User: The target is the GemA protein from Bacteroidota.

Target sequence: MNEEQLKQKRQRYHQLLIALGWERYKEVIVSSRFNVKSTIDLTEQQMDELIEDAKHHLYRQNRPVSADAKQLRTWRNRCLLVLAQRDIKATPKDWSAVNNELAKKQYQWIMSPAELEKGHINQKGLYAFTTVDDLKKLFNQLSAIRDNELIRAKREQEMAFKN

Starting minibinder: DDEEDDFLNFALYLLAQLEQSKDPRERRFLYEQLLRALDAIDPYPTPPTAPEVAALRAAVERVFRRRRRR

Backbone model:
Amino acid sequence: MNEEQLKQKRQRYHQLLIALGWERYKEVIVSSRFNVKSTIDLTEQQMDELIEDAKHHLYRQNRPVSADAKQLRTWRNRCLLVLAQRDIKATPKDWSAVNNELAKKQYQWIMSPAELEKGHINQKGLYAFTTVDDLKKLFNQLSAIRDNELIRAKREQEMAFKN
Amino acid sequence: DDEEDDFLNFALYLLAQLEQSKDPRERRFLYEQLLRALDAIDPYPTPPTAPEVAALRAAVERVFRRRRRR
Repeated sequence: MNEEQLKQKRQRYHQLLIALGWERYKEVIVSSRFNVKSTIDLTEQQMDELIEDAKHHLYRQNRPVSADAKQLRTWRNRCLLVLAQRDIKATPKDWSAVNNELAKKQYQWIMSPAELEKGHINQKGLYAFTTVDDLKKLFNQLSAIRDNELIRAKREQEMAFKN
Repeated sequence: DDEEDDFLNFALYLLAQLEQSKDPRERRFLYEQLLRALDAIDPYPTPPTAPEVAALRAAVERVFRRRRRR
């Protein structure tokens, strides 16, 4: 590999980062992975690794996703935040706390009869709410519960203070 | 797969909420949830951090420290 080809790889990597929206994080990415501050200090093999990783991330970003799928993701995020505010949290590998909460009867009115009959709520949790409208209703109910819990906690604190 | 991608997207959503928040208590809560989420996705320190998670960790610290000065 001559120096002109290596320069072309650096330019290619920079263009991939622009497409990802990560161009201003280039130094952090490079230093975190290879403990150098600049791509000028990298070998051809290290540049190839960065380019292949960026290509894989760009492919995942550009995977065909319907407008509905994007809205579903947005509303799931809103529900997850309210659940976290209620100290009901998930990790990538353990959704059990969220799934157990959403299996409660108080959320069943939001689900279609077909989803209720399948009994998927215990396995699917948040993903059992399959439309944007259902997730909006879920968000509103989760928010109302959070707000009521805050009101009750204030009243209990005031009663304890009177002692 | 889709659940893992969705959880990374949730971390990005939390970062956007932190960028907009001016309430110190809410900022602390969001910061703690972000650190927990990132640790669950890519546990530090070994093996080498995935590039997108490393960028997120740097961004979280930058955004959180910026608001501390105000």

Model: All structures and outcomes here are computed by a structural model, so they are plausible predictions that no measurement has confirmed.

User: The first trial changes the binder with E52->Q and A59->Q. What happens?

Model: In helix 3, E52 rests against target W22 and H57 and hydrogen-bonds to H57, while A59 grazes target Y25. The variant scores level with the starting design, which remains the current lead. Neither glutamine keeps a steady contact, suggesting that the old contacts add little.

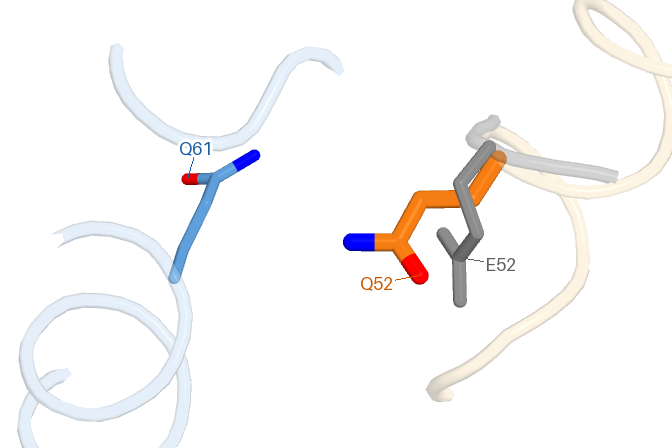
E52->Q near target Q61, with the old binder laid onto the new pose, the old side chain gray, the new one orange and target residues blue. In every panel, a dashed line is a polar contact in that particular model; the text goes by what most predictions agree on, which may be fewer bonds.

User: What about Y13->F with R36->F?

Model: Y13 in helix 1 lies against target N77, R78 and L81, and R36 in helix 2 against target K89. Predicted affinity rises, and both changes carry forward. F13 keeps the same partners, while F36 touches target K89 and T91. Removing a positive charge beside a lysine may help, as may shedding a hydroxyl near a leucine, but their effects cannot be separated.

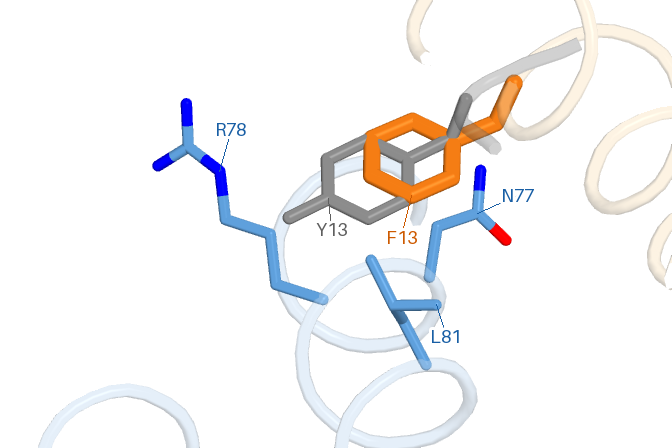
Y13->F beside target N77, R78 and L81.

User: How do F10->Y, I41->V, E52->Q and R66->A fare?

Model: F10 in helix 1 nestles against target N77, L80 and L81. I41 meets target P92, E52 meets target W22 and H57, and loop residue R66 has no steady partner. This scores far below the current lead, with no reliable placement on the target. A hydroxyl beside the two leucines could be costly, though any of the changes may contribute.

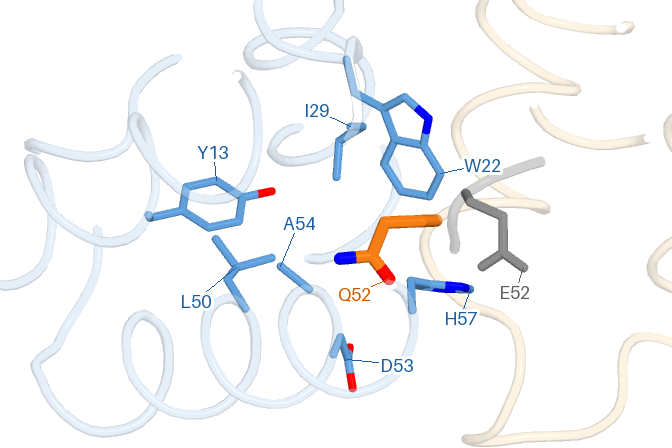
E52->Q with target residues including W22, I29, D53 and H57.

User: And F10->W with R66->F?

Model: F10 occupies the patch at target N77, L80 and L81, while R66 makes no lasting contact. Predicted affinity falls sharply, and the binding arrangement becomes uncertain. Tryptophan may be too bulky for that patch, although position 66 also changes in both trials that replace F10.

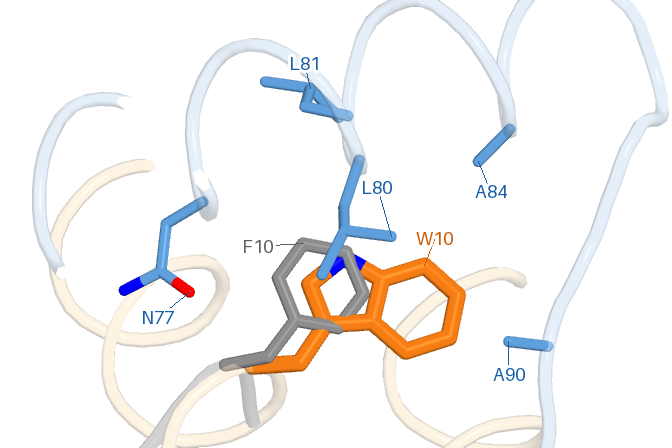
F10->W, laid onto the earlier pose, among target N77, L80, L81, A84 and A90.

User: What follows from D2->S, F7->N, F13->Y and A40->G?

Model: D2 brushes target Y127, and F7 in helix 1 covers the target loop at A90, T91 and P92. F13 meets target N77, R78 and L81, and A40 meets target T91. The variant scores far below the current lead and has no dependable pose. Tyrosine 13 is tolerated in the starting design, so likelier causes are losing the F7 ring or loosening helix 2 with glycine.

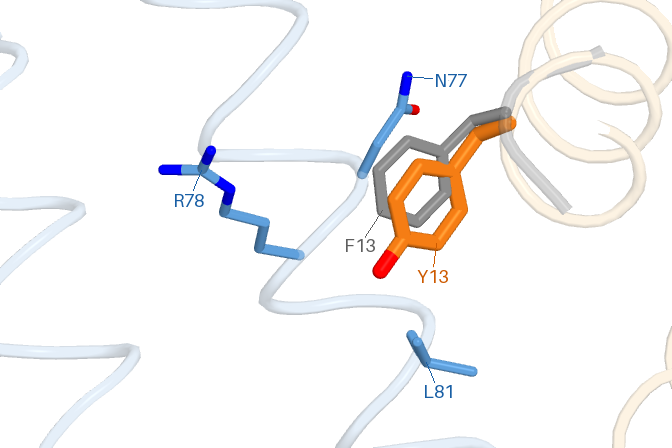
F13->Y, laid onto the earlier pose, beside target N77, R78 and L81.

User: How about E3->K, F7->L, F13->I and Q33->L?

Model: E3 leans on target W95 and Y127, F7 on target A90 through P92, and F13 on target N77, R78 and L81. Q33 skims target A84 and K89. Predicted affinity falls steeply, leaving no trustworthy contacts to read. Losing two aromatic rings may weaken the packing of helix 1, and the charge reversal could also matter.

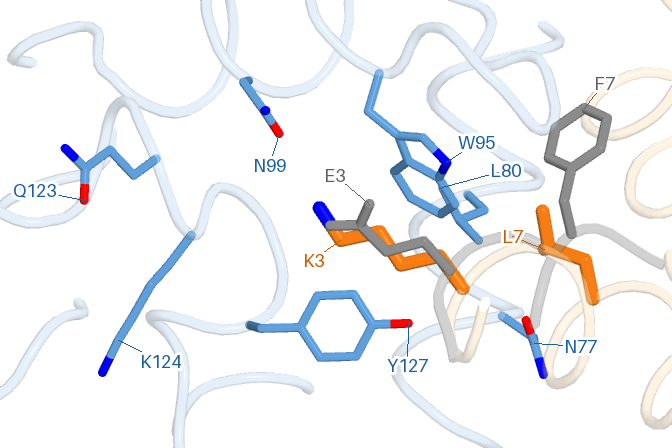
F7->L and E3->K with target residues including N77, L80, W95 and Y127.

User: What does E4->R do alone?

Model: E4 in helix 1 only just reaches target P92 and K93. Predicted affinity holds steady, so the current lead stays. R4 still grazes target P92, while binder E3 loses its packing against target Y127 and binder D6 its salt bridge to target R76. Position 4 seems too peripheral for its charge to matter much.

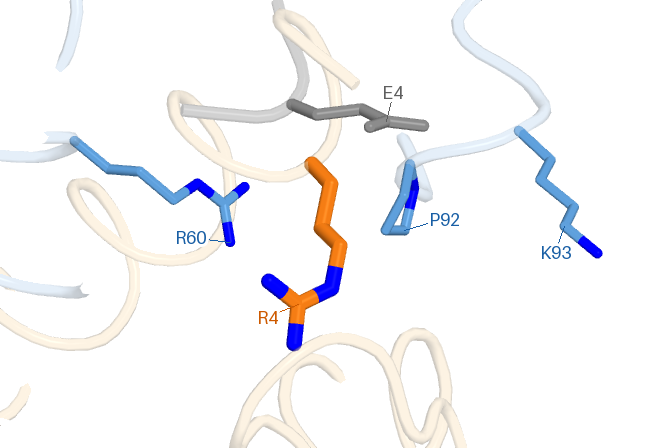
E4->R near target R60, P92 and K93.

User: What happens with N9->S, L14->F, E19->Q and A54->E?

Model: N9 touches target R73 and hydrogen-bonds to target N77. E19 forms a salt bridge with target R24 and a hydrogen bond with target Y25. L14 and A54 lightly contact target L81 and S32, respectively. The result scores far below the current lead and cannot be placed confidently. Lost polar contacts or crowding by the larger side chains could be responsible.

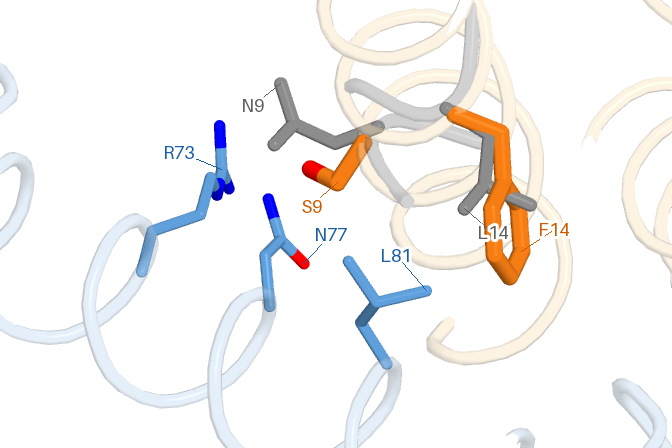
N9->S and L14->F, laid onto the earlier pose, near target R73, N77 and L81.

User: And E52->P?

Model: E52, near the start of helix 3, sits against target W22 and H57, with a hydrogen bond to the latter. This trial scores above the current lead and replaces it. P52 touches both residues without that bond, and binder P51 loses contact with target D53. Proline's rigid, nonpolar ring probably suits the aromatic neighbors and may steady the first turn of the helix.

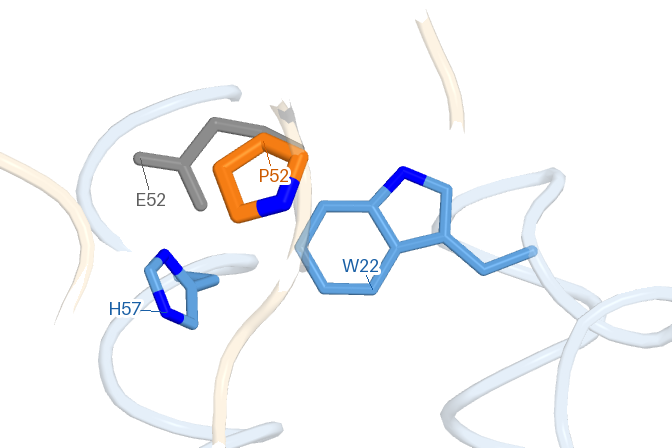
E52->P beside target W22 and H57, with the old binder laid onto the new pose.

User: What comes of D5->E and A55->V?

Model: D5 in helix 1 forms salt bridges with target R60 and R63, and A55 in helix 3 touches target Y25. Predicted affinity rises, and both changes join the current lead. E5 preserves the bridges, while V55 reaches target W22 and I29 as well as Y25. Fuller hydrophobic packing is a plausible reason, though glutamate's longer reach may contribute.

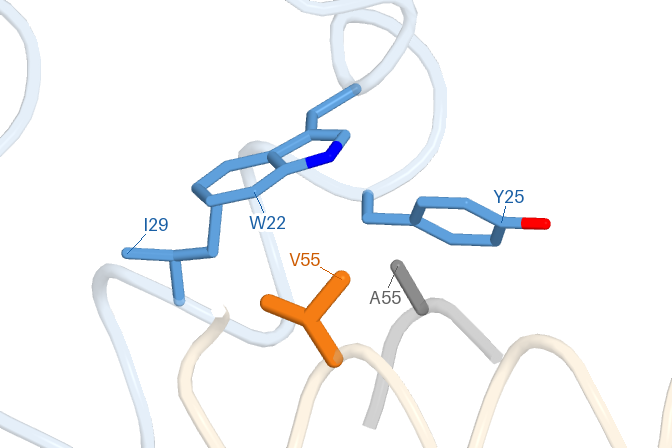
A55->V among target W22, Y25 and I29.

User: How do L12->E and P51->E compare?

Model: L12 has no steady target partner, and P51 in helix 3 rests on target W22. The pair scores about even with the current lead and is not kept. E12 makes no stable contact. E51 meets target I29, D53 and H57, with a salt bridge to target R33 and a hydrogen bond to H57. Repulsion from D53 may offset these gains, as may packing lost elsewhere at target W95 and Y25.

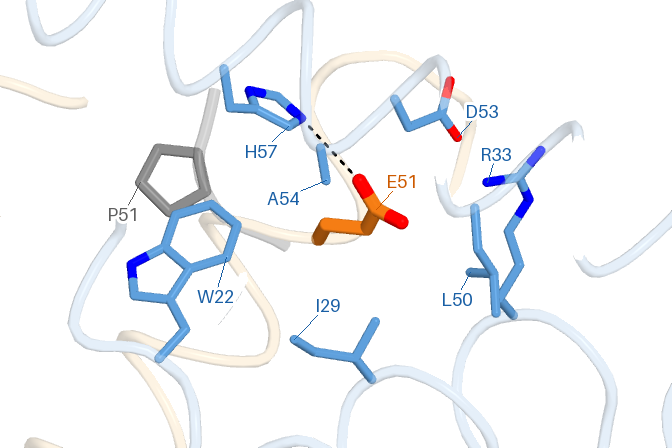
P51->E near target W22, I29, R33, D53 and H57, with the old binder laid onto the new pose.

User: What about F7->L with F36->K?

Model: F7 covers target A90, T91 and P92, and F36 lies against target K89 and T91. There is a large fall in predicted affinity. L7 keeps those partners and adds target W95, but K36 gives up its packing and puts a positive charge near target K89. Binder N9 also loses its hydrogen bond to target N77. The contacts point toward K36, although neither change is tested alone.

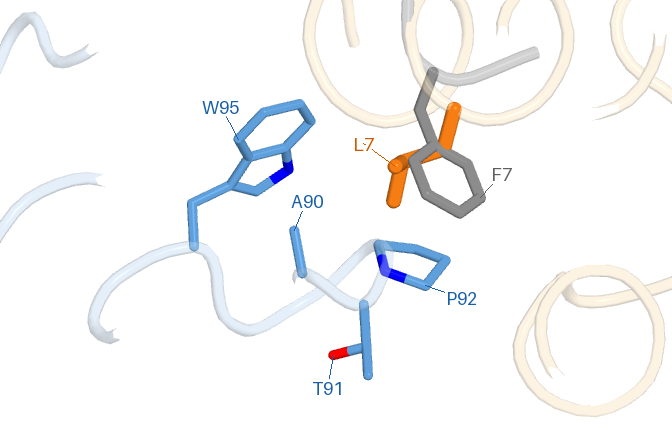
F7->L beside target A90, T91, P92 and W95.

User: And F10->I with Y44->D?

Model: F10 contacts target N77, L80 and L81, while loop residue Y44 lies along target K93. The variant scores far below the current lead, and its placement is unresolved. Branched isoleucine may fit the patch less well than a flat ring, and losing the tyrosine packing may add to the cost.

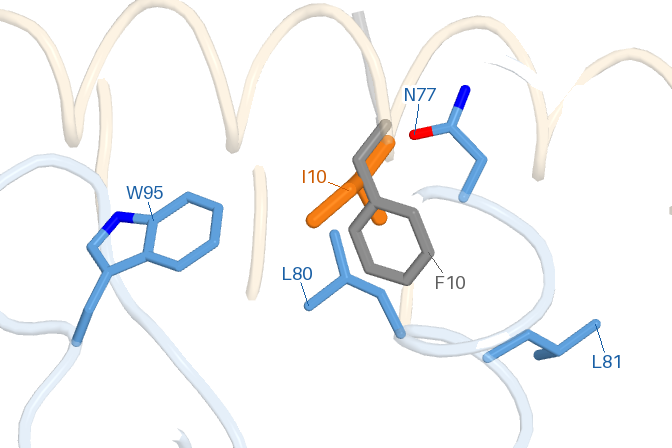
F10->I, laid onto the earlier pose, near target N77, L80, L81 and W95.

User: What do E5->L, F7->V, Y44->H and A50->D do?

Model: E5 pairs with target R60 and R63, F7 covers target A90 through P92, Y44 meets target K93, and A50 brushes target H57. Predicted affinity falls a long way, with no credible pose. Leucine cannot form salt bridges and valine covers less surface than phenylalanine, either of which might explain the loss.

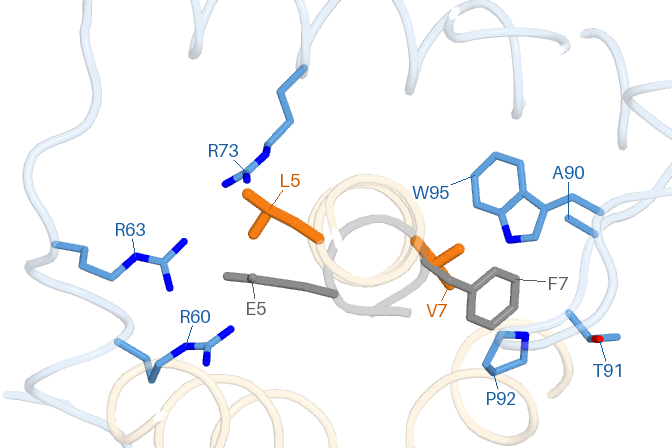
F7->V and E5->L, laid onto the earlier pose, near target R60, R63, A90, T91 and P92.

User: How does Q33->L fare by itself?

Model: Q33 in helix 2 makes glancing contact with target A84 and K89. Predicted affinity is essentially unchanged, and the current lead stands. L33 settles against target A84, apparently too small a gain to matter alone.

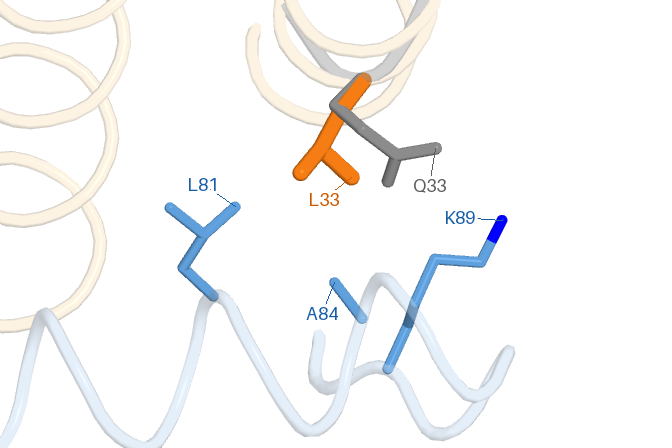
Q33->L near target L81, A84 and K89.

User: And Q33->L together with P43->A, P48->L and R62->E?

Model: Q33 skims target A84 and K89, and P43 has no steady partner. Loop residue P48 touches target H56, and its backbone hydrogen-bonds to target H57. R62 in helix 3 lies against the like-charged target R24. This combination scores above the current lead and takes its place.

E62 now forms a salt bridge with target R24 and a hydrogen bond with target Y25. L48 keeps the backbone bond and meets target R60, L33 touches target A84, and A43 has no steady contact. Binder L30 gains packing against target L81, while binder N9 loses its bond to target N77. Turning repulsion into attraction at position 62 is a likely contributor, but no trial isolates it.

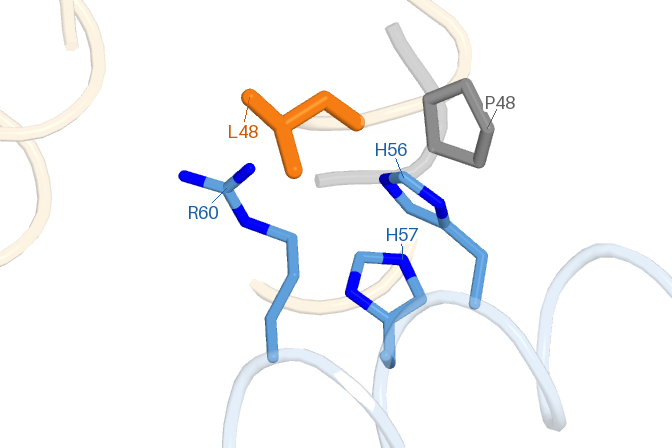
P48->L beside target H56, H57 and R60.

User: Which design is best overall?

Model: The current lead, which scores far above the start and has a confidently predicted interface. It carries D5->E, Y13->F, Q33->L, R36->F, P43->A, P48->L, E52->P, A55->V and R62->E.

Final sequence: DDEEEDFLNFALFLLAQLEQSKDPRERRFLYELLLFALDAIDAYPTPLTAPPVAVLRAAVEEVFRRRRRR

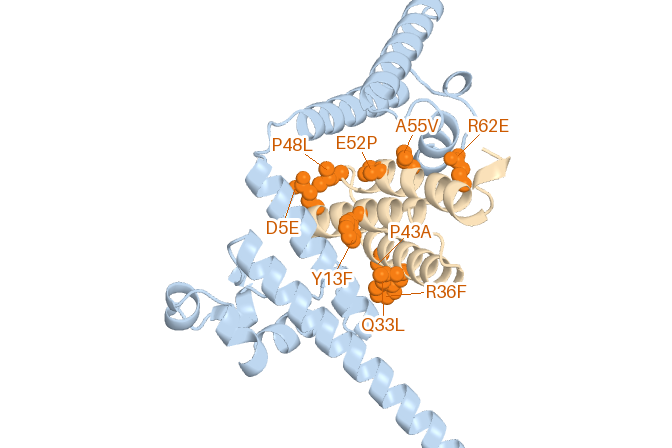
The final complex, with the target pale blue, the binder pale orange and side chains that differ from the start as orange spheres.

User: What does this target want from a binder?

Model: The predictions favor two largely hydrophobic contact areas. In one, binder phenylalanines 10 and 13 cover the target helix around N77 and L81, while phenylalanines 7 and 36 cover the target loop from K89 to P92. In the other, compact nonpolar side chains, proline 52 and valine 55, fit against target W22, Y25, I29 and H57. Acidic residues complement nearby arginines, with binder position 5 facing target R60 and R63, and position 62 facing target R24.

The predictions disfavor replacing binder F7 or F10 and placing positive charge beside target K89 or R24, though that evidence comes from combined changes. Extra contacts, as at binder positions 33 and 51, do not necessarily raise predicted affinity.